# A minibinder against a PilZ domain-containing protein

A loop phenylalanine, touched by two binder helices, marked the site on the target, a PilZ domain-containing protein from Nitrospirota. All structures and binding effects here were computed, not measured, and may be mistaken.

Target sequence: MSMRKKKRSFEDTRKWYRYQFFGNATVTAVKENVVFSTTIANISLSGIGLYSPVPIGTGKKVEIKVSFINRHGKVKEDVTTGVIDWQTKFKKNYLLGIIFDEELNTTNQPNLIEHLIWLINTYNWPQPYKDKRIATL

Starting 85-residue minibinder: MTLKEIIKKLKKFIKKLEKLSLEEAKEEVDKAINKIKKKYKNFSLYQDQFDAGQEKYKPPEDKKNFLFFIYNFLLNTLYFLIKEQ

Predicted starting complex, target first:
Amino acid sequence: MSMRKKKRSFEDTRKWYRYQFFGNATVTAVKENVVFSTTIANISLSGIGLYSPVPIGTGKKVEIKVSFINRHGKVKEDVTTGVIDWQTKFKKNYLLGIIFDEELNTTNQPNLIEHLIWLINTYNWPQPYKDKRIATL
Amino acid sequence: MTLKEIIKKLKKFIKKLEKLSLEEAKEEVDKAINKIKKKYKNFSLYQDQFDAGQEKYKPPEDKKNFLFFIYNFLLNTLYFLIKEQ
Repeated sequence: MSMRKKKRSFEDTRKWYRYQFFGNATVTAVKENVVFSTTIANISLSGIGLYSPVPIGTGKKVEIKVSFINRHGKVKEDVTTGVIDWQTKFKKNYLLGIIFDEELNTTNQPNLIEHLIWLINTYNWPQPYKDKRIATL
Repeated sequence: MTLKEIIKKLKKFIKKLEKLSLEEAKEEVDKAINKIKKKYKNFSLYQDQFDAGQEKYKPPEDKKNFLFFIYNFLLNTLYFLIKEQ
């Protein structure tokens, strides 16, 4: 897939609403020998934004273990993978935008989806899909 | 401090806030956040996340949803800050 896929994939993440999400992400970039934990800025069905004390680099592949405390007071974790789509300096840290390799779903990330649905309903946030036309990207 | 102990302290704190006006509850939350900031040096990322959330996502102005937002923020923040110790 060419560098054009990266631009197309970034615009694909724009078709989903991004929600504030309180939790922790453990990020593993195996080829870069980087592992760290950080806070989550936002999440959508197609991507995640992280506040980070370290940069990784655009185009790098990562595994992301998302940990959070659910509505029942239990620690839950789900794992996904993605690519660093963009990275920018933010105050004394970085903001990382990651596009997931696959959209979050109830089969692979059941705890995340359950928690996100609960948050959306509790805050009466918009449903996760913004624009049906983005499928042409 | 265990997750159960954090939950117990936070539920007690939320019960206190339930007896206050929205403005008084916001003041108590600010005091609590300042105490956490002094105790944990790596809290700055969580403070930035909280500040951005207040500006961008604006929690509901009714007291029930405000306290729900604060409970989830503090619970997750304290659990993961303590785990990093």

Each step mutated the incumbent, the best design so far. Mutated residues always belong to the binder, and their contact partners to the target.

## Step 1

Leu45→Ile/Ala52→Glu changed helix 3, where leucine lay against target Tyr51 and Asn93 and alanine grazed Tyr51. With both applied, predicted binding was enhanced, and the pair was kept. Ile45 added Thr39, and Glu52 hydrogen-bonded to Tyr51; either could explain the gain.

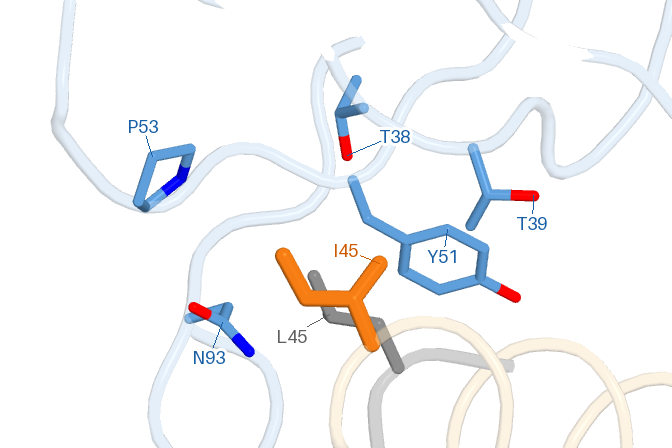
Leu45→Ile near target Thr39, Tyr51 and Asn93, with the old side chain gray, the new orange and target residues blue. Here and below, any dashes link polar atoms that lie close in one sampled model; the text follows the consensus of the predictions, so the two can differ.

## Step 2

Ile45→Phe/Tyr79→Phe replaced that isoleucine and a helix 4 tyrosine resting on target Ile69 and Val75. The computed verdict was an impaired binder. Both phenylalanines kept their predecessors' partners, but binder Asp51 lost its salt bridge to target Lys91, a possible cost.

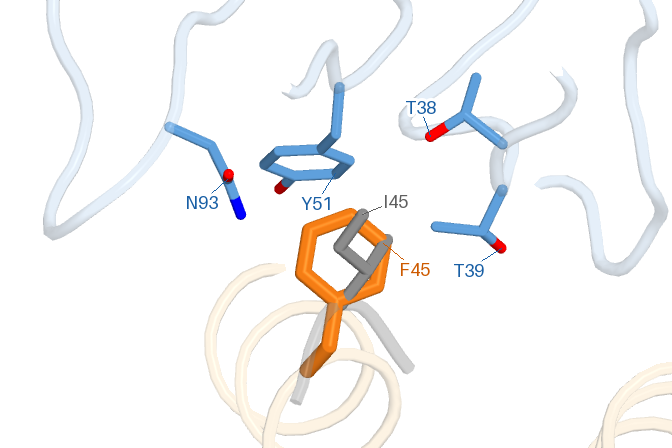
Ile45→Phe beside target Thr39, Tyr51 and Asn93.

## Step 3

Gln49→Glu/Glu52→Tyr altered helix 3, where Gln49 hydrogen-bonded to target Thr39 and the Phe21 and Ile40 backbone, and Glu52 to Tyr51. In this variant, modelled binding was weaker than in the incumbent. Those bonds disappeared, although Tyr52 packed more widely and Glu49's backbone bonded to Tyr51. Glutamate's side chain lacks glutamine's hydrogen-bond donor, which may have mattered.

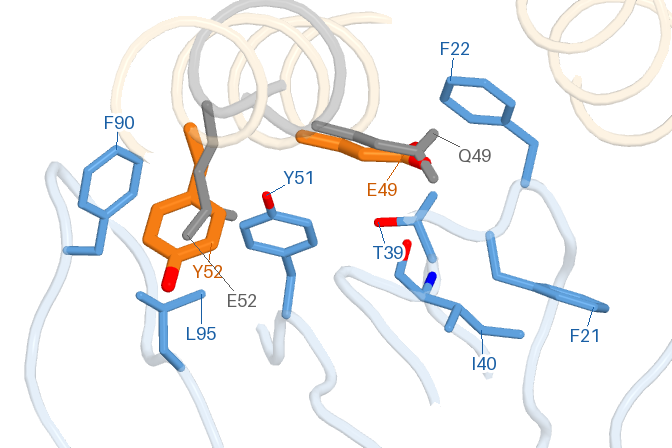
Gln49→Glu/Glu52→Tyr among target Phe21, Thr39, Ile40 and Tyr51.

## Step 4

Asn76→Leu/Tyr79→Phe changed helix 4 residues touching target Phe22 and the Ile69–Val75 patch, respectively. Carrying both, the design was predicted to be a far weaker binder. Leu76 added Gly23, but the pose shifted and binder Ile45 and Asp48 left target Asn93. The deleted polar groups may have helped position the binder.

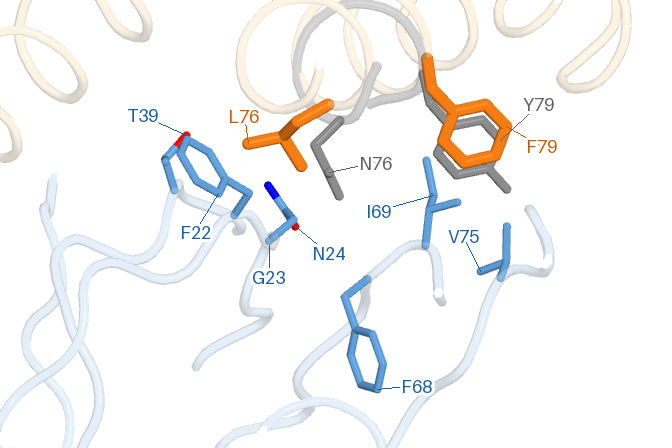
Asn76→Leu/Tyr79→Phe near target Phe22, Gly23, Ile69 and Val75.

## Step 5

Pro59→Tyr/Ile82→Glu/Glu84→Asn changed a loop residue and two in helix 4; only Glu84 brushed the target, at Asn24. With these mutations, expected affinity rose, and all were carried forward. Asn84 skimmed Asn24 and Ser37 while the others still lacked steady partners, so the contacts hardly explained the gain.

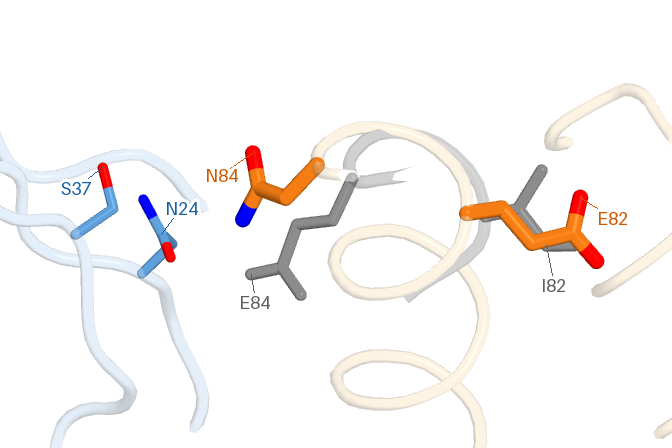
Glu84→Asn/Ile82→Glu with target Asn24 and Ser37.

## Step 6

Ile7→Thr/Leu75→Gly shrank side chains lying on target Gly73 and Ile69, from helices 1 and 4 respectively. The predicted outcome was a large loss of affinity. Thr7 lost steady contact and Gly75 scarcely reached Ile69. Lost hydrophobic cover was a likely cause, and glycine can also destabilize helices.

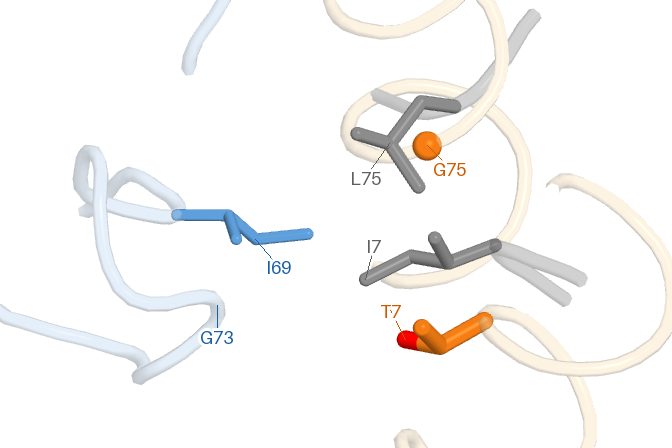
Leu75→Gly/Ile7→Thr with target Ile69 and Gly73.

## Step 7

Leu3→Arg/Ile7→Leu/Asn72→Lys replaced helix 1's contacts with target Ile69 and Gly73 and a helix 4 contact with Phe22. With these applied, predicted binding was reduced. Arg3 traded Ile69 for a hydrogen bond to Gly73's backbone, Leu7 only grazed Gly73, and Lys72 stayed on Phe22. The new bond perhaps failed to repay the lost packing.

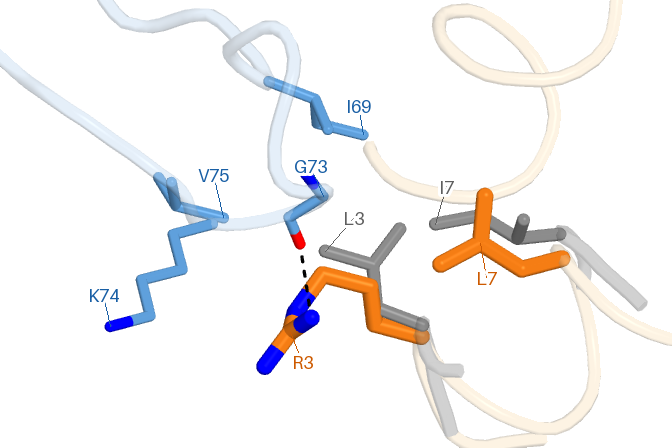
Leu3→Arg/Ile7→Leu near target Ile69 and Gly73.

## Step 8

Gln49→Leu/Phe68→Trp/Tyr79→Phe changed the glutamine bonded to target Thr39 and Ile40, a helix 4 ring on Tyr123, and the tyrosine on Ile69 and Val75. The modelled verdict was impaired binding. Leu49 packed without hydrogen bonds, a plausible penalty beside polar groups. Trp68 moved to Trp118 and Thr122, and Phe79 kept both partners.

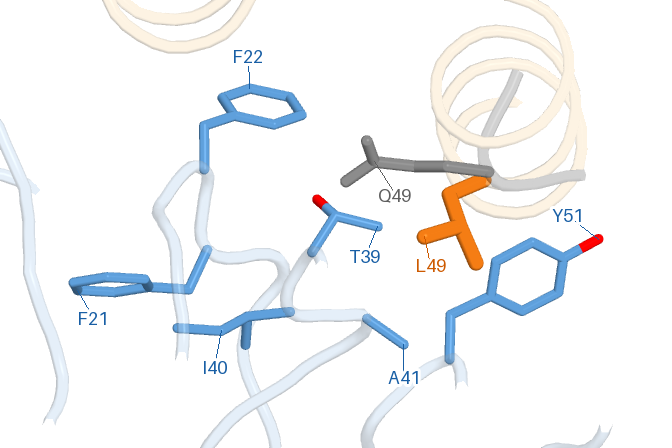
Gln49→Leu beside target Thr39, Ile40 and Tyr51.

## Step 9

Ile45→Gln/Gln49→Glu/Phe69→Glu altered the same glutamine, the isoleucine on target Tyr51, Ser52 and Asn93, and a helix 4 ring on Gln20 and Phe22. In this variant, computed binding was far weaker than in the incumbent. No reliable pose emerged; burying two new negative charges may have been too costly.

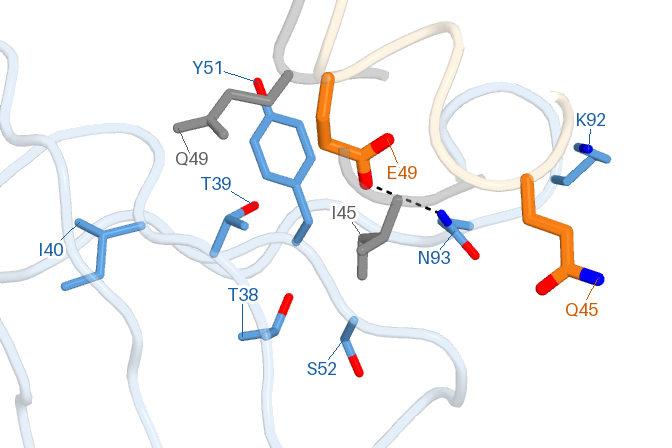
Gln49→Glu/Ile45→Gln with target Thr39, Ile40, Tyr51 and Asn93.

## Step 10

Leu3→Met/Tyr79→Phe changed two residues covering target Ile69, the tyrosine also meeting Val75. Carrying these, the design was predicted to bind far more weakly. The contacts were unchanged and offered no explanation.

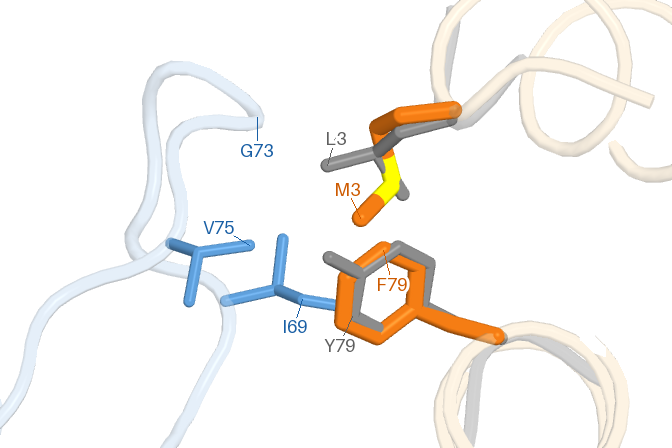
Leu3→Met/Tyr79→Phe around target Ile69 and Val75.

## Step 11

Asp48→Glu/Glu52→Asp/Phe69→Leu swapped helix 3 acids hydrogen-bonded to target Asn93 and Tyr51, respectively, and the ring on Gln20 and Phe22. Expected affinity held about steady, and the incumbent stayed. Glu48 lost the Asn93 bond, Asp52 kept its own, and Leu69 retained Phe22 while its backbone bonded to Tyr123. Gains and losses possibly cancelled.

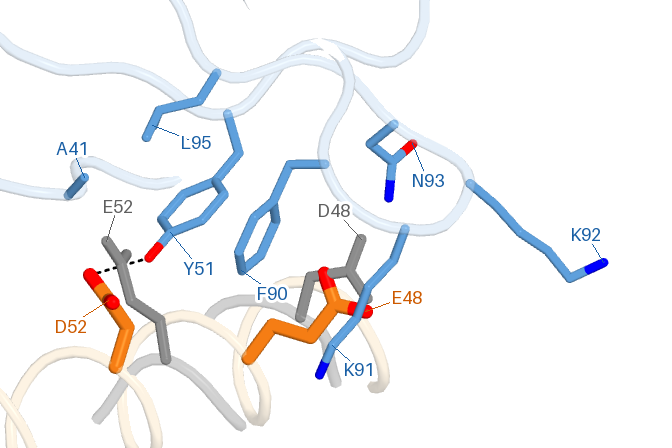
Asp48→Glu/Glu52→Asp near target Tyr51, Lys91 and Asn93.

## Step 12

Tyr46→Trp/Asp48→Glu/Glu52→Met changed the same acids and a helix 3 tyrosine on target Thr39. The predicted outcome was a loss of affinity. Trp46 added Gly23 and Glu48 formed a salt bridge with Lys91, apparently too little to replace the hydrogen bonds to Asn93 and Tyr51.

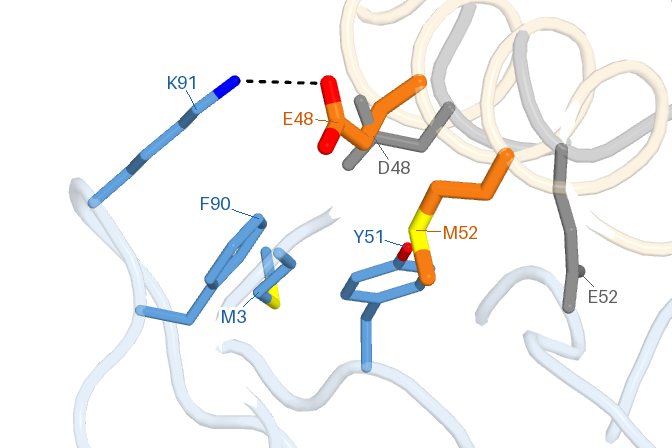
Asp48→Glu/Glu52→Met near target Tyr51, Phe90 and Lys91, with the old binder overlaid on the new pose.

## Step 13

Asp48→Ile/Phe80→Tyr replaced the acid contacting target Phe90, Lys91 and Asn93, and a helix 4 ring on Asn24 and Ser67. With both applied, predicted binding was roughly maintained, and neither was kept. Tyr80 hydrogen-bonded to target Ser67 and the Phe68 backbone, perhaps offsetting the Asn93 bond that Ile48 lost.

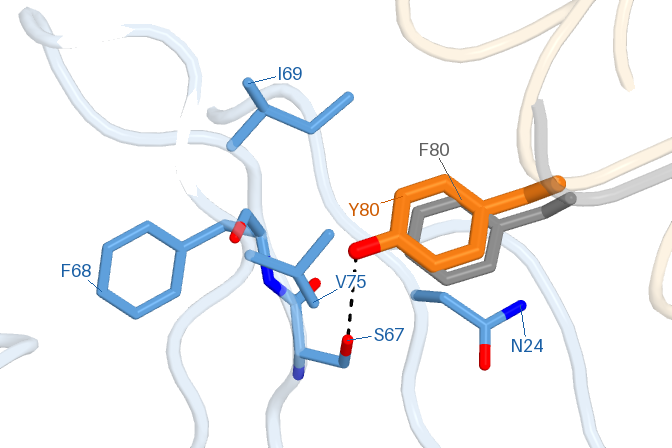
Phe80→Tyr beside target Asn24, Ser67 and Phe68.

## Step 14

Tyr46→Asp/Phe69→Leu/Leu75→Met changed residues on target Thr39, on Gln20 and Phe22, and on Ile69, respectively. The computed verdict was a severely impaired binder. Leu69 kept Phe22 and Met75 kept Ile69, but Asp46 lost contact, the pose shifted, and binder Gln49's bond to Thr39 broke. Since Leu69 appeared tolerable in step 11, the other two mutations were likelier causes.

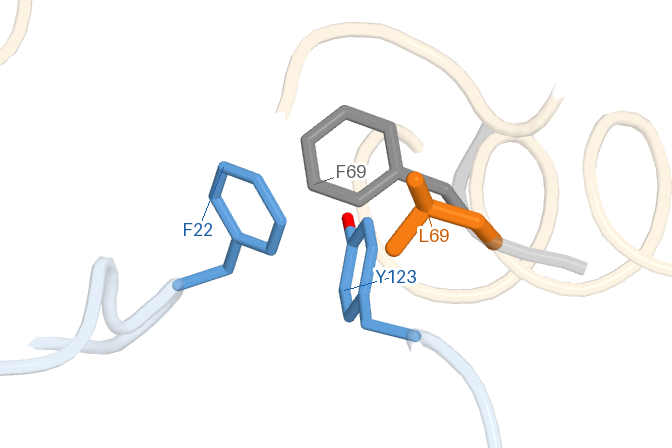
Phe69→Leu near target Phe22 and Tyr123, with the old binder overlaid on the new pose.

## Step 15

Tyr40→Phe/Phe68→Val altered a loop residue without steady partners and the ring on target Tyr123. In this variant, modelled binding was stronger, making it the new incumbent. Val68 still met Tyr123 and Phe40 remained unengaged. Binder Ile45 reached target Thr38 and binder Asp51 regained its Lys91 salt bridge, suggesting an indirect benefit.

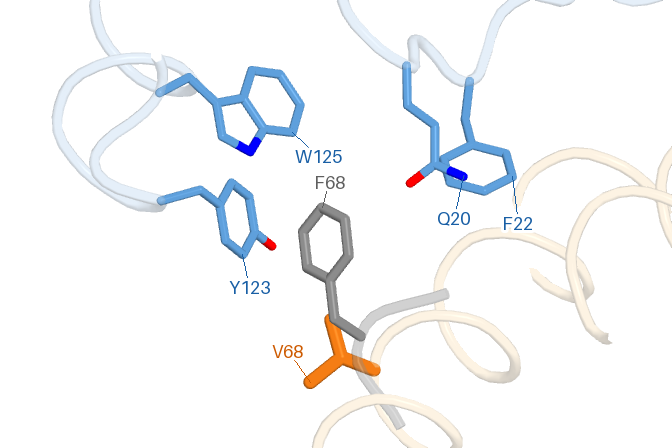
Phe68→Val near target Phe22 and Tyr123.

## Step 16

Asn72→Asp/Tyr79→Asn/Asn84→Gln changed helix 4 where it touched target Phe22, covered Ile69 and Val75, and hydrogen-bonded to Asn24. Carrying these, the design was predicted to be a far weaker binder. The pose moved; Asp72 kept Phe22, but Asn79 lost Val75 and Gln84 lost Asn24. Reduced hydrophobic cover and a charge beside a ring plausibly contributed.

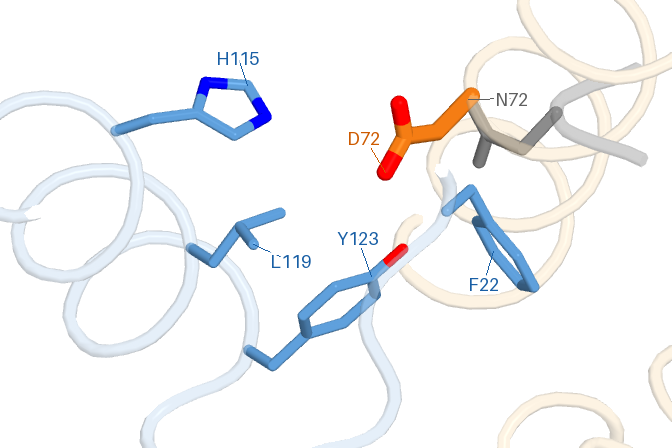
Asn72→Asp near target Phe22, Leu119 and Tyr123.

## Step 17

Ile7→Val/Ile45→Met replaced one isoleucine grazing target Gly73 and another lying against Thr38, Pro53 and Asn93. With this pair, expected affinity fell sharply. Val7 had no steady partner, Met45 exchanged Thr38 and Pro53 for Tyr51, and binder Ser44 lost its Asn93 hydrogen bond. Flexible methionine may have fitted less snugly than branched isoleucine.

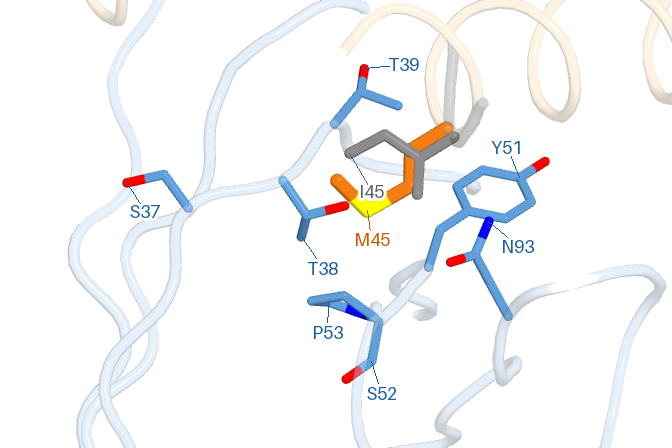
Ile45→Met among target Thr38, Tyr51, Pro53 and Asn93.

## Step 18

Leu3→Ile/Phe73→Leu changed the leucine on target Ile69 and a helix 4 ring on Phe22. The predicted outcome was a large loss of affinity. Both contacts survived, but binder Ser44 and Ile45 left target Asn93, and binder Asn76 lost its bond to Gly73's distant counterpart, target Gly23. Altered side-chain shapes may have disturbed the wider fit.

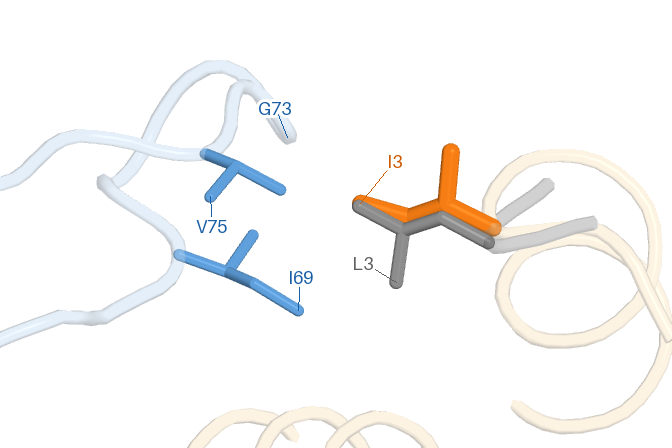
Leu3→Ile near target Ile69, Gly73 and Val75.

## The final design

The step 15 design was the overall best, with far better predicted binding than the start. It carried Tyr40→Phe/Leu45→Ile/Ala52→Glu/Pro59→Tyr/Phe68→Val/Ile82→Glu/Glu84→Asn.

Final sequence: MTLKEIIKKLKKFIKKLEKLSLEEAKEEVDKAINKIKKKFKNFSIYQDQFDEGQEKYKYPEDKKNFLVFIYNFLLNTLYFLEKNQ

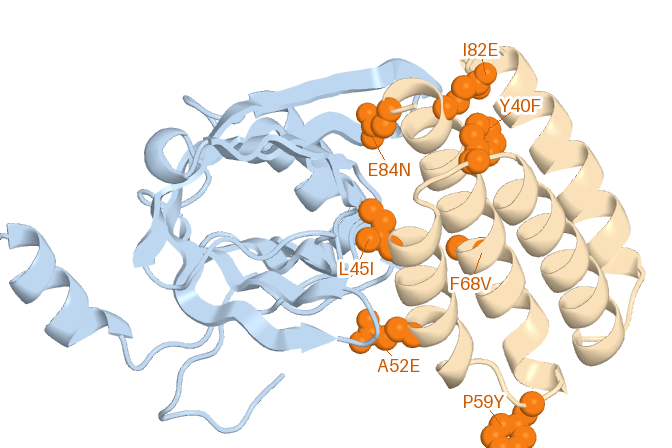
The final complex, with the target pale blue, the binder pale orange and side chains differing from the start as orange spheres.

## What this target wants

No mutation was tested alone, so preferences at single positions remained inferences. On binder helix 3, the predictions favored branched Ile45 and aromatic Tyr46 beside a polar network: Gln49's amide bonding to target Thr39 and Ile40, and acids at 48, 51 and 52 engaging target Asn93, Lys91 and Tyr51.

Around target Phe22, they favored hydrophobic binder residues at 69 and 73 and neutral asparagines at 72 and 76. Over target Ile69, they favored binder Leu3, Leu75 and Tyr79. Valine sufficed at binder position 68, and either phenylalanine or tyrosine appeared acceptable at 80.

The predictions argued against replacing binder Gln49, adding charge beside target Phe22, or thinning the cover on target Ile69. Even conservative swaps deserved caution: every variant containing Tyr79→Phe lost predicted affinity, although that position's contacts survived.